A lone arginine stands among the many acidic residues of this site on a MarR family DNA-binding transcriptional regulator from Eubacteriales. The binder is a 75-residue minibinder that meets it with two helices. All structures and binding outcomes here come from computation rather than experiment.

Target: MEQNLQQQLNTLKRLYKESDDLYRGIASRFGLTDTAFWILYAISHTEGDCTQNDLCNNWFYPVQTINSSVSKLQKEGLVWLETIPGTRNRKRILLTEAGEQFTERIISKIDELEEEAFLMFTDEERETYISLYQRYNENIRRERDRVLGTLTGL

Starting binder: SARLERSLQRLARSVKRFLKRSRSRVERIFERARYEGLSPAEVQALLQEAEQFFIRRMASFGARLERIIEEAAQE

Computed backbone of the complex, before any changes:
């Protein structure tokens, strides 16, 4: 059990790293960091206007990461920011014409790649994959609190 | 084929999202006009820019549709 469990955990970590590498390779071909690429993906999949709060809440990005990545996307001419009237500097993140073209050309191919790959599973396999992923995240959160709950300053 | 149908559905979703962003752009123009007191000429210029962008994007979606159909016919 001890050796097999450690091998399974090592395999899982390698699979996460492999997935990150696949997507990082795509982002780098277009001069984007992995984070900037995924923020652009999130913006393009938001119906209507995307706010920085939407990215924080729905995509689990820290505010600092969002700020630096949005600045990068602005420099690349893919997005711009508009202050929402009547608010305390809340901003919409809007696609430029180049951002819309990028979304149509590149992000739509990612949609195709992911959807076709996921469809190679049976319906039951997809349901099980999602269920296990959700349960593992819940288990990690619970064990994080138990094991690391007394640690501070990290 | 199933692949063709899925490609068309993906395009339709992309168009739907763009249409919502385009509607929001028009709403933002009128919102800005109220808060900044834009003249009718300023509003008209912003709406004309939005219209030209919309036309270009719709033409691009049309070209993508043609490619999807053409690729399926070569199967």
């Amino acid at each position: 059990m001890e050796q097999n469990l450690q091998q399974q955990l090592n395999t899982l970590k390698r699979l996460y790293k492999e997935s990150d590498d696949l997507y990082r390779g795509i982002a780098s071909r277009f001069g984007l960091t992995d984070t900037a690429f995924w923020i652009l993906y999130a913006i393009s999949h938001t119906e209507g206007d995307c706010t920085q709060n939407d990215l924080c809440n729905n995509w689990f990005y820290p505010v600092q990461t969002i700020n630096s990545s949005v600045s990068k996307l602005q420099k690349e001419g893919l997005v711009w920011l508009e202050t929402i009237p009547g608010t305390r500097n809340r901003k919409r993140i809007l696609l430029t014409e180049a951002g819309e073209q990028f979304t149509e050309r590149i992000i739509s191919k990612i949609d195709e790649l992911e959807e076709e790959a996921f469809l190679m599973f049976t319906d039951e396999e997809r349901e099980t994959y999602i269920s296990l992923y959700q349960r593992y995240n819940e288990n990690i959160r619970r064990e994080r609190d138990r094991v690391l709950g007394t640690l501070t300053g990290l | 084929s199933a692949r063709l149908e899925r490609s068309l559905q993906r395009l339709a979703r992309s168009v739907k999202r763009f249409l919502k962003r385009s509607r929001s752009r028009v709403e933002r123009i009128f919102e800005r006009a109220r808060y900044e007191g834009l003249s009718p000429a300023e509003v008209q210029a912003l709406l004309q820019e939005a219209e030209q962008f919309f036309i270009r994007r719709m033409a691009s979606f049309g070209a993508r549709l043609e490619r999807i159909i053409e690729e399926a016919a070569q199967e």

Each step mutates the working design, the best binder so far, and is compared with it.

## Step 1: F53V, S60P

In binder helix 2, F53 rests on target E97 and E100, and S60 hydrogen-bonds to target E104. After F53V and S60P, the binder is predicted to hold the target more loosely. Neither new residue keeps a steady contact. Valine may be too short and proline may distort the helix, but their effects cannot be separated.

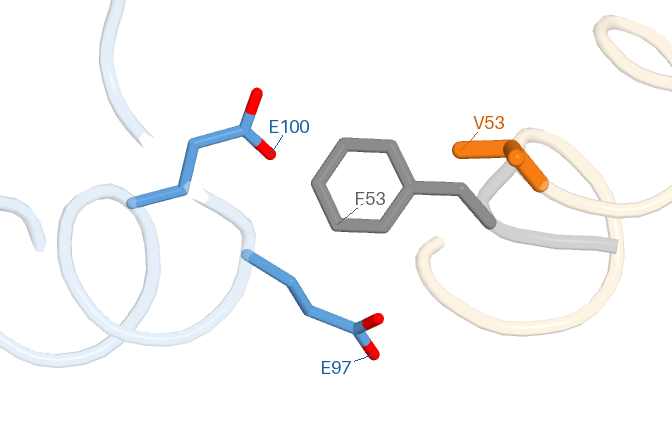
F53V near target E97 and E100, with the old side chain gray, the new one orange and target residues blue. In every panel, a dashed line is a polar contact in that particular model; the text follows the consensus of the predictions, so the two can differ.

## Step 2: R57M

R57, in helix 2, lies against target E100, Q101 and E104, forming a salt bridge with the last. With R57M, predicted affinity rises, and the mutation enters the working design. Methionine keeps the packing without the bridge, while binder R64 gains a hydrogen bond to target S108. This position seems to value covering the target's side chains above pairing with their charge.

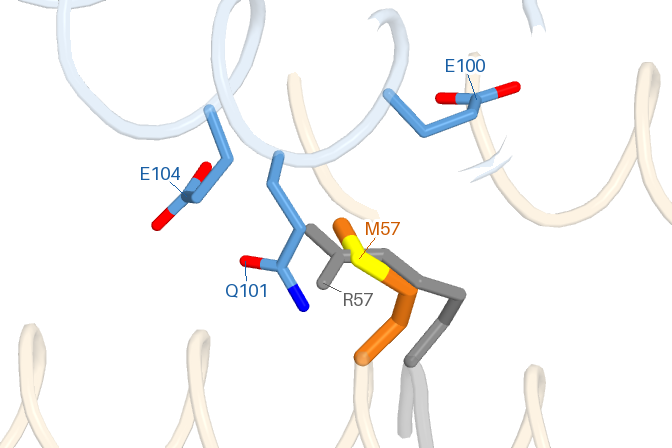
R57M with target E100, Q101 and E104.

## Step 3: K20N, Y35M, F53N

In helix 1, K20 pairs with target E47 and Y35 lies on target P85 and G86; F53 covers target E97 and E100. Taking on K20N, Y35M and F53N would weaken binding, by the prediction. N20 only hydrogen-bonds to E47, M35 grazes P85, and N53 keeps just E97. Any of these thinner contacts could be responsible.

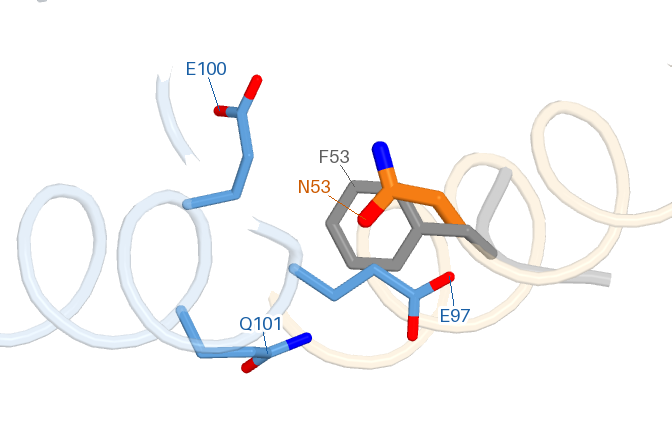
F53N with target E97, E100 and Q101.

## Step 4: S22H, A45E, S60L

Binder S22 (helix 1) and A45 (helix 2) have no steady target contact, and S60 now only brushes target Q101 and E104. Against the working design, the S22H, A45E, S60L variant wins on predicted affinity, and all three carry forward. L60 settles onto Q101 and E104, while H22 and E45 stay off the target. Leucine's added packing is the likeliest cause, though it is not tested alone.

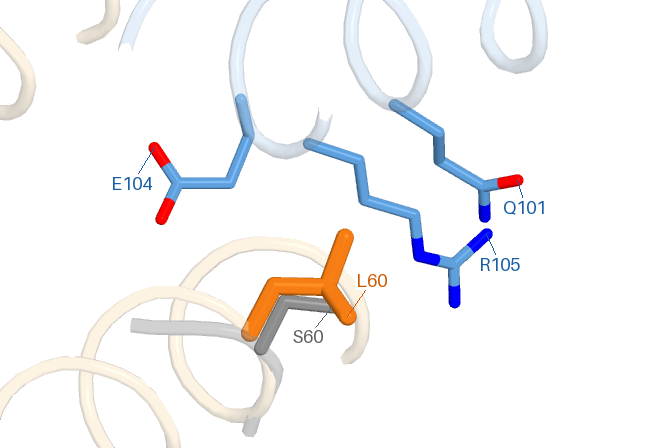
S60L with target Q101, E104 and R105.

## Step 5: R21K, R64Q

R21, in helix 1, hydrogen-bonds to the backbone of target S44, packs against S44 and L95, and pairs with E100. R64, in helix 2, pairs with target E104. The prediction flags R21K with R64Q as a large affinity loss. K21 turns to the backbone of target I43 and T46, and Q64 hardly reaches E104 or S108. Losing both salt bridges probably contributes.

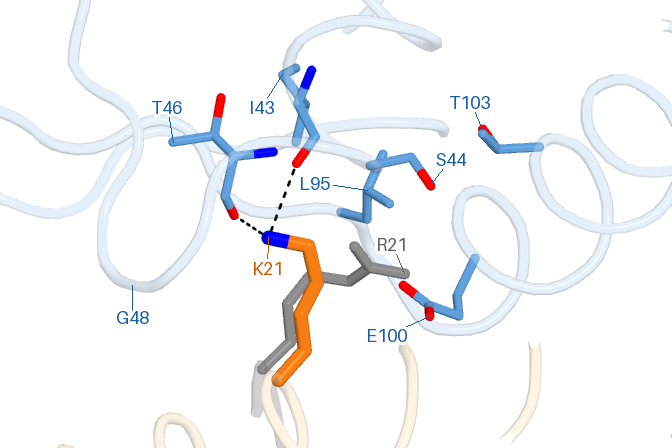
R21K with target I43, S44, T46, G48, L95, E100 and T103.

## Step 6: S24Y

S24, in helix 1, skims target loop residues G48 and D49. After S24Y, the modelled binder grips less tightly. Tyrosine packs against G48 and binder R64 regains its bond to target S108, so the contacts do not explain the loss.

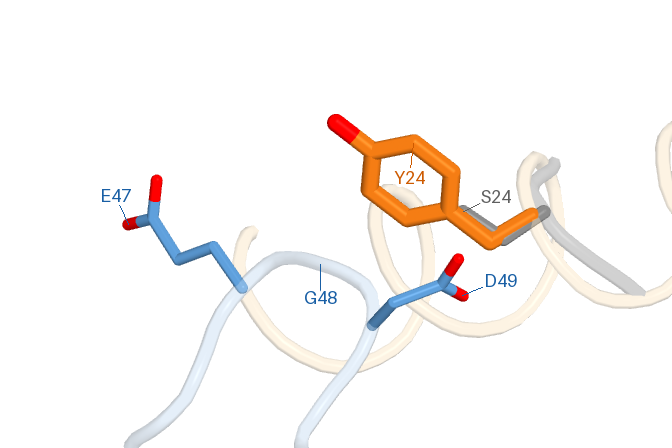
S24Y with target E47, G48 and D49.

## Step 7: R21K

Binder R21 links target S44, L95 and E100. With R21K alone, computed affinity falls. Lysine still packs on S44 and L95 and hydrogen-bonds to the backbone of target I43, T46 and G48, but the E100 bridge is gone. Arginine's longer, forked side chain can apparently hold backbone and carboxylate together, as lysine does not.

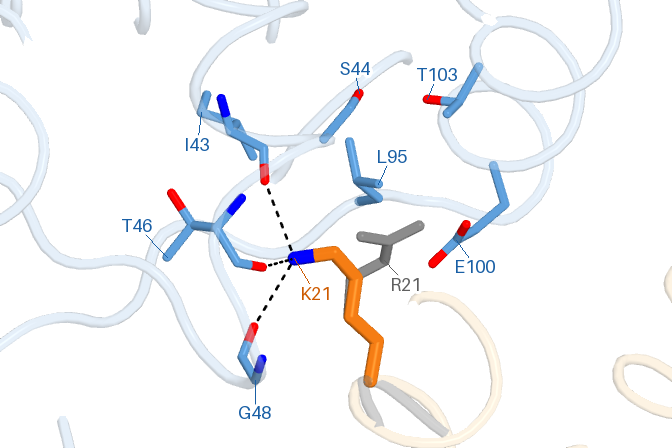
R21K beside target S44, L95 and E100 and the neighboring I43, T46 and G48.

## Step 8: R6K, F18D, E31G

Along helix 1, R6 pairs with target E116 and touches L119, F18 rests on target E100, and E31 pairs with target R92. Were the binder to adopt R6K, F18D and E31G, the expected result would be far weaker binding. The variant cannot be placed reliably on the target, so its contacts are unknown. Aspartate near E100 could be repelled, and glycine cannot pair with R92, but neither is isolated.

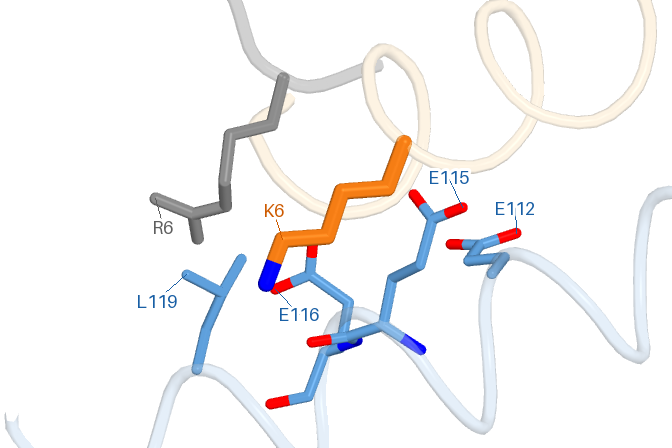
R6K with target E112, E115, E116 and L119, the variant laid onto the earlier design's pose.

## Step 9: F18Y, R28M, R56A

Binder F18 touches target E100, and R56 in helix 2 pairs with target E97. R28, in helix 1, bridges to target D49 and E82 and lies against L94 and the like-charged R92. The F18Y, R28M, R56A variant loses to the working design on predicted affinity. Y18 keeps its contact, M28 packs only on E82 and R92, and A56 scarcely meets E97. Salt bridges disappear with little new packing in return, which may explain the result.

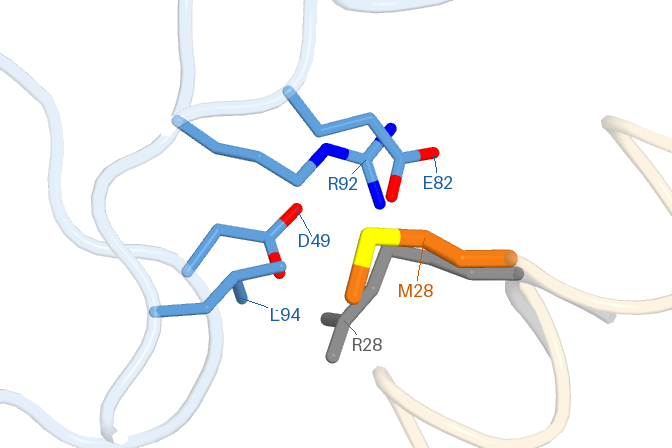
R28M with target D49, E82, R92 and L94.

## Step 10: R10Y, Y35F

R10, in helix 1, lies along target E112, E115 and E116 and bridges to the latter two; Y35 touches target P85 and G86. R10Y with Y35F is flagged for lower predicted affinity. Y10 keeps the packing and hydrogen-bonds to E116, while F35 retains only P85. This acidic cluster probably prefers a positive partner, although Y35F may share the cost.

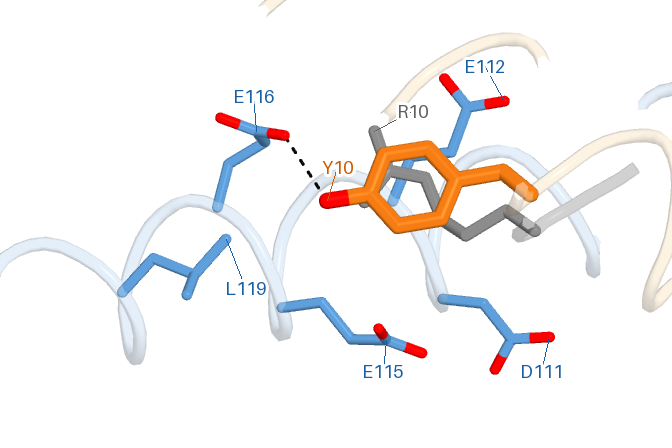
R10Y with target D111, E112, E115, E116 and L119.

## Step 11: Y35A, M57R, L60P

Binder Y35 meets target P85 and G86, M57 covers target E100 and Q101, and L60 covers target Q101 and E104. After Y35A, M57R and L60P, the predicted hold is much looser. R57 keeps the packing, but A35 and P60 have no steady contact. Likely causes are the reversal of step 2 and a helix-breaking proline in place of leucine.

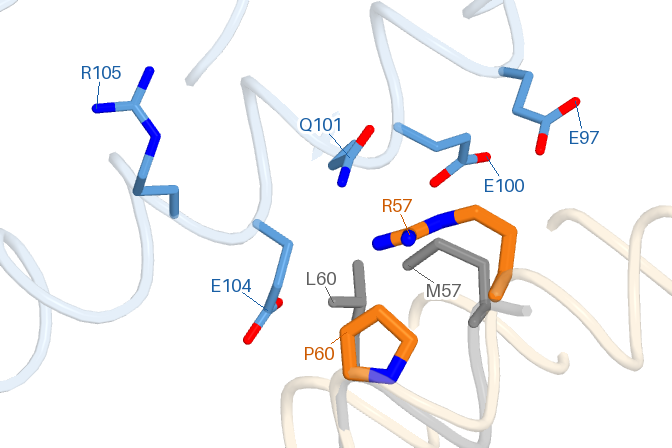
M57R and L60P with target E97, E100, Q101, E104 and R105.

## Step 12: F61N

F61, in helix 2, packs against target E104. With F61N, modelled affinity drops sharply. Asparagine barely reaches E104, and binder M57 loses target Q101. The ring probably both covers the glutamate and supports the neighboring packing, which a new hydrogen bond from binder S14 to E104 does not make up for.

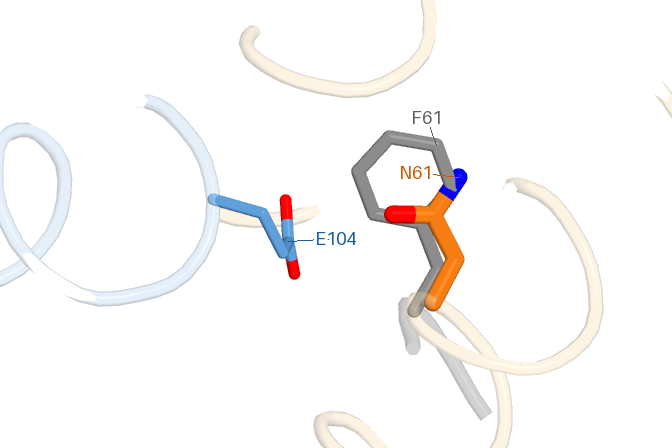
F61N with target E104.

## Step 13: F53Y

Binder F53 now lies across target T96, E97 and E100. Adopting F53Y would bring a predicted loss of binding. Tyrosine keeps E97 and E100 but leaves T96, suggesting that the extra hydroxyl shifts the ring from a snug fit.

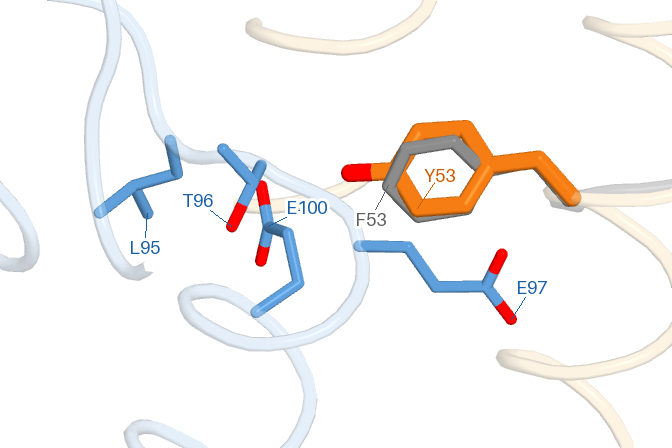
F53Y with target L95, T96, E97 and E100.

## Step 14: M57R, L60A

Binder M57 and L60 together cover target E100, Q101 and E104. Against the working design, the M57R, L60A variant loses heavily on computed affinity. R57 forms a salt bridge with E104 but gives up the packing, and A60 only grazes E104. No proline is involved this time, so the lost nonpolar cover itself appears to matter.

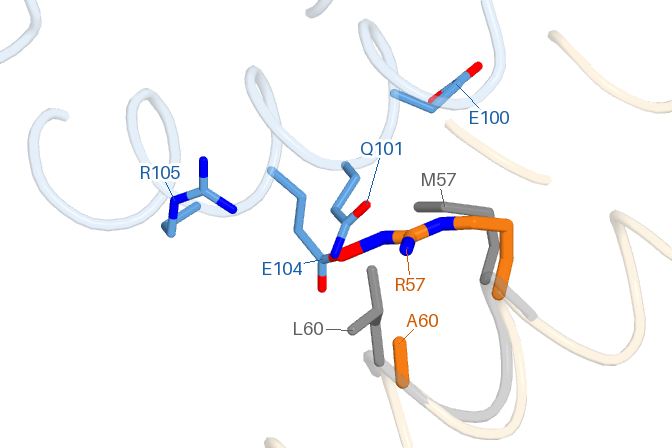
M57R and L60A with target E100, Q101, E104 and R105.

## Step 15: R6L, R21S, Y35F

Binder R6 meets target E116 and L119, R21 holds target S44, L95 and E100, and Y35 rests on target P85 and G86. The prediction flags a steep affinity loss for R6L, R21S and Y35F. L6 makes only glancing contact, S21 keeps just a hydrogen bond to E100, and F35 leaves the target. Step 7 makes R21 a strong suspect, though the other mutations may add to the loss.

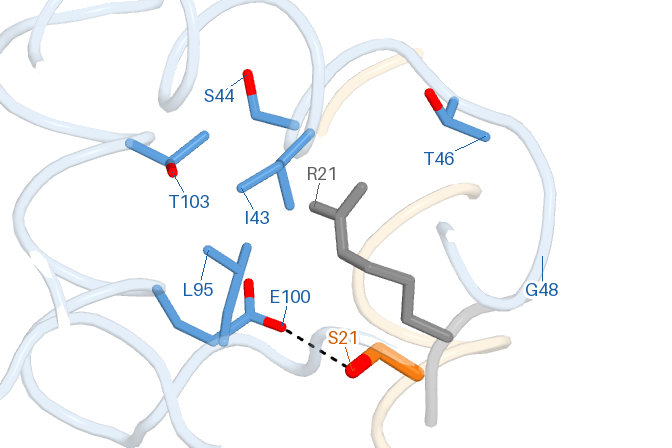
R21S with target I43, S44, T46, G48, L95, E100 and T103.

## Step 16: R28L, Y35G

Binder R28 bridges to target D49 and E82 while pressing against R92 and L94, and Y35 touches target P85 and G86. After R28L and Y35G, the binder is predicted to hold on more tightly, and both are kept. L28 nestles against target W80, E82, R92 and L94, G35 makes no steady contact, and binder R25 gains packing on target E100. Leucine plausibly suits these strands by reaching the tryptophan and removing the repulsion with R92, but neither mutation is isolated.

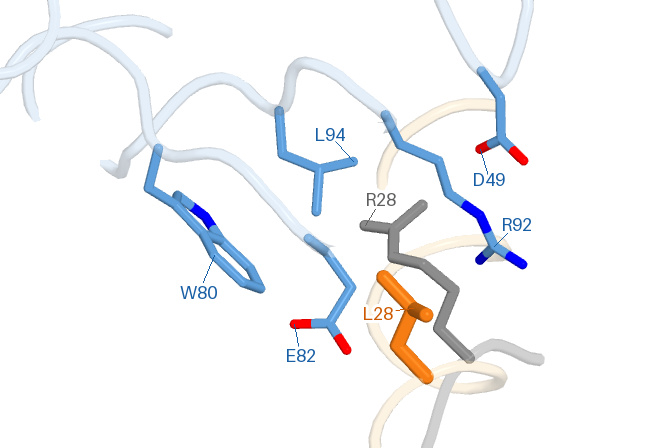
R28L with target D49, W80, E82, R92 and L94.

## What the target wants

The best design overall comes from step 16 and carries S22H, R28L, Y35G, A45E, R57M and S60L. Its predicted binding is far better than the starting binder's, with a confidently modelled interface.

Final binder: SARLERSLQRLARSVKRFLKRHRSRVELIFERARGEGLSPAEVQELLQEAEQFFIRMMALFGARLERIIEEAAQE

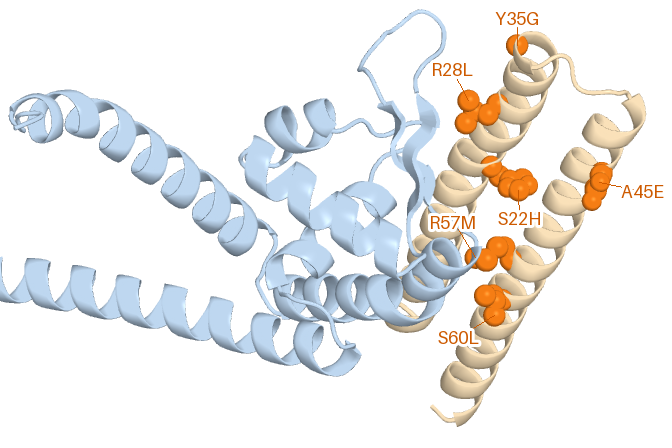
The final complex, with the target pale blue, the binder pale orange and side chains that differ from the start as orange spheres.

Despite the site's acidity, the predictions favor nonpolar side chains at binder F53, M57, L60 and F61, covering the target from T96 to E104. They also favor arginine at binder position 21, linking target S44 and E100. With less direct evidence, they support binder R6 and R10 facing target E115 and E116, and binder L28 against target W80, R92 and L94.

The predictions argue against lysine at binder position 21, tyrosine at 24 or 53, arginine at 57 and asparagine at 61. Proline or alanine at 60 appears only in variants predicted to bind less well. An extra salt bridge is not automatically favored here when it replaces nonpolar packing.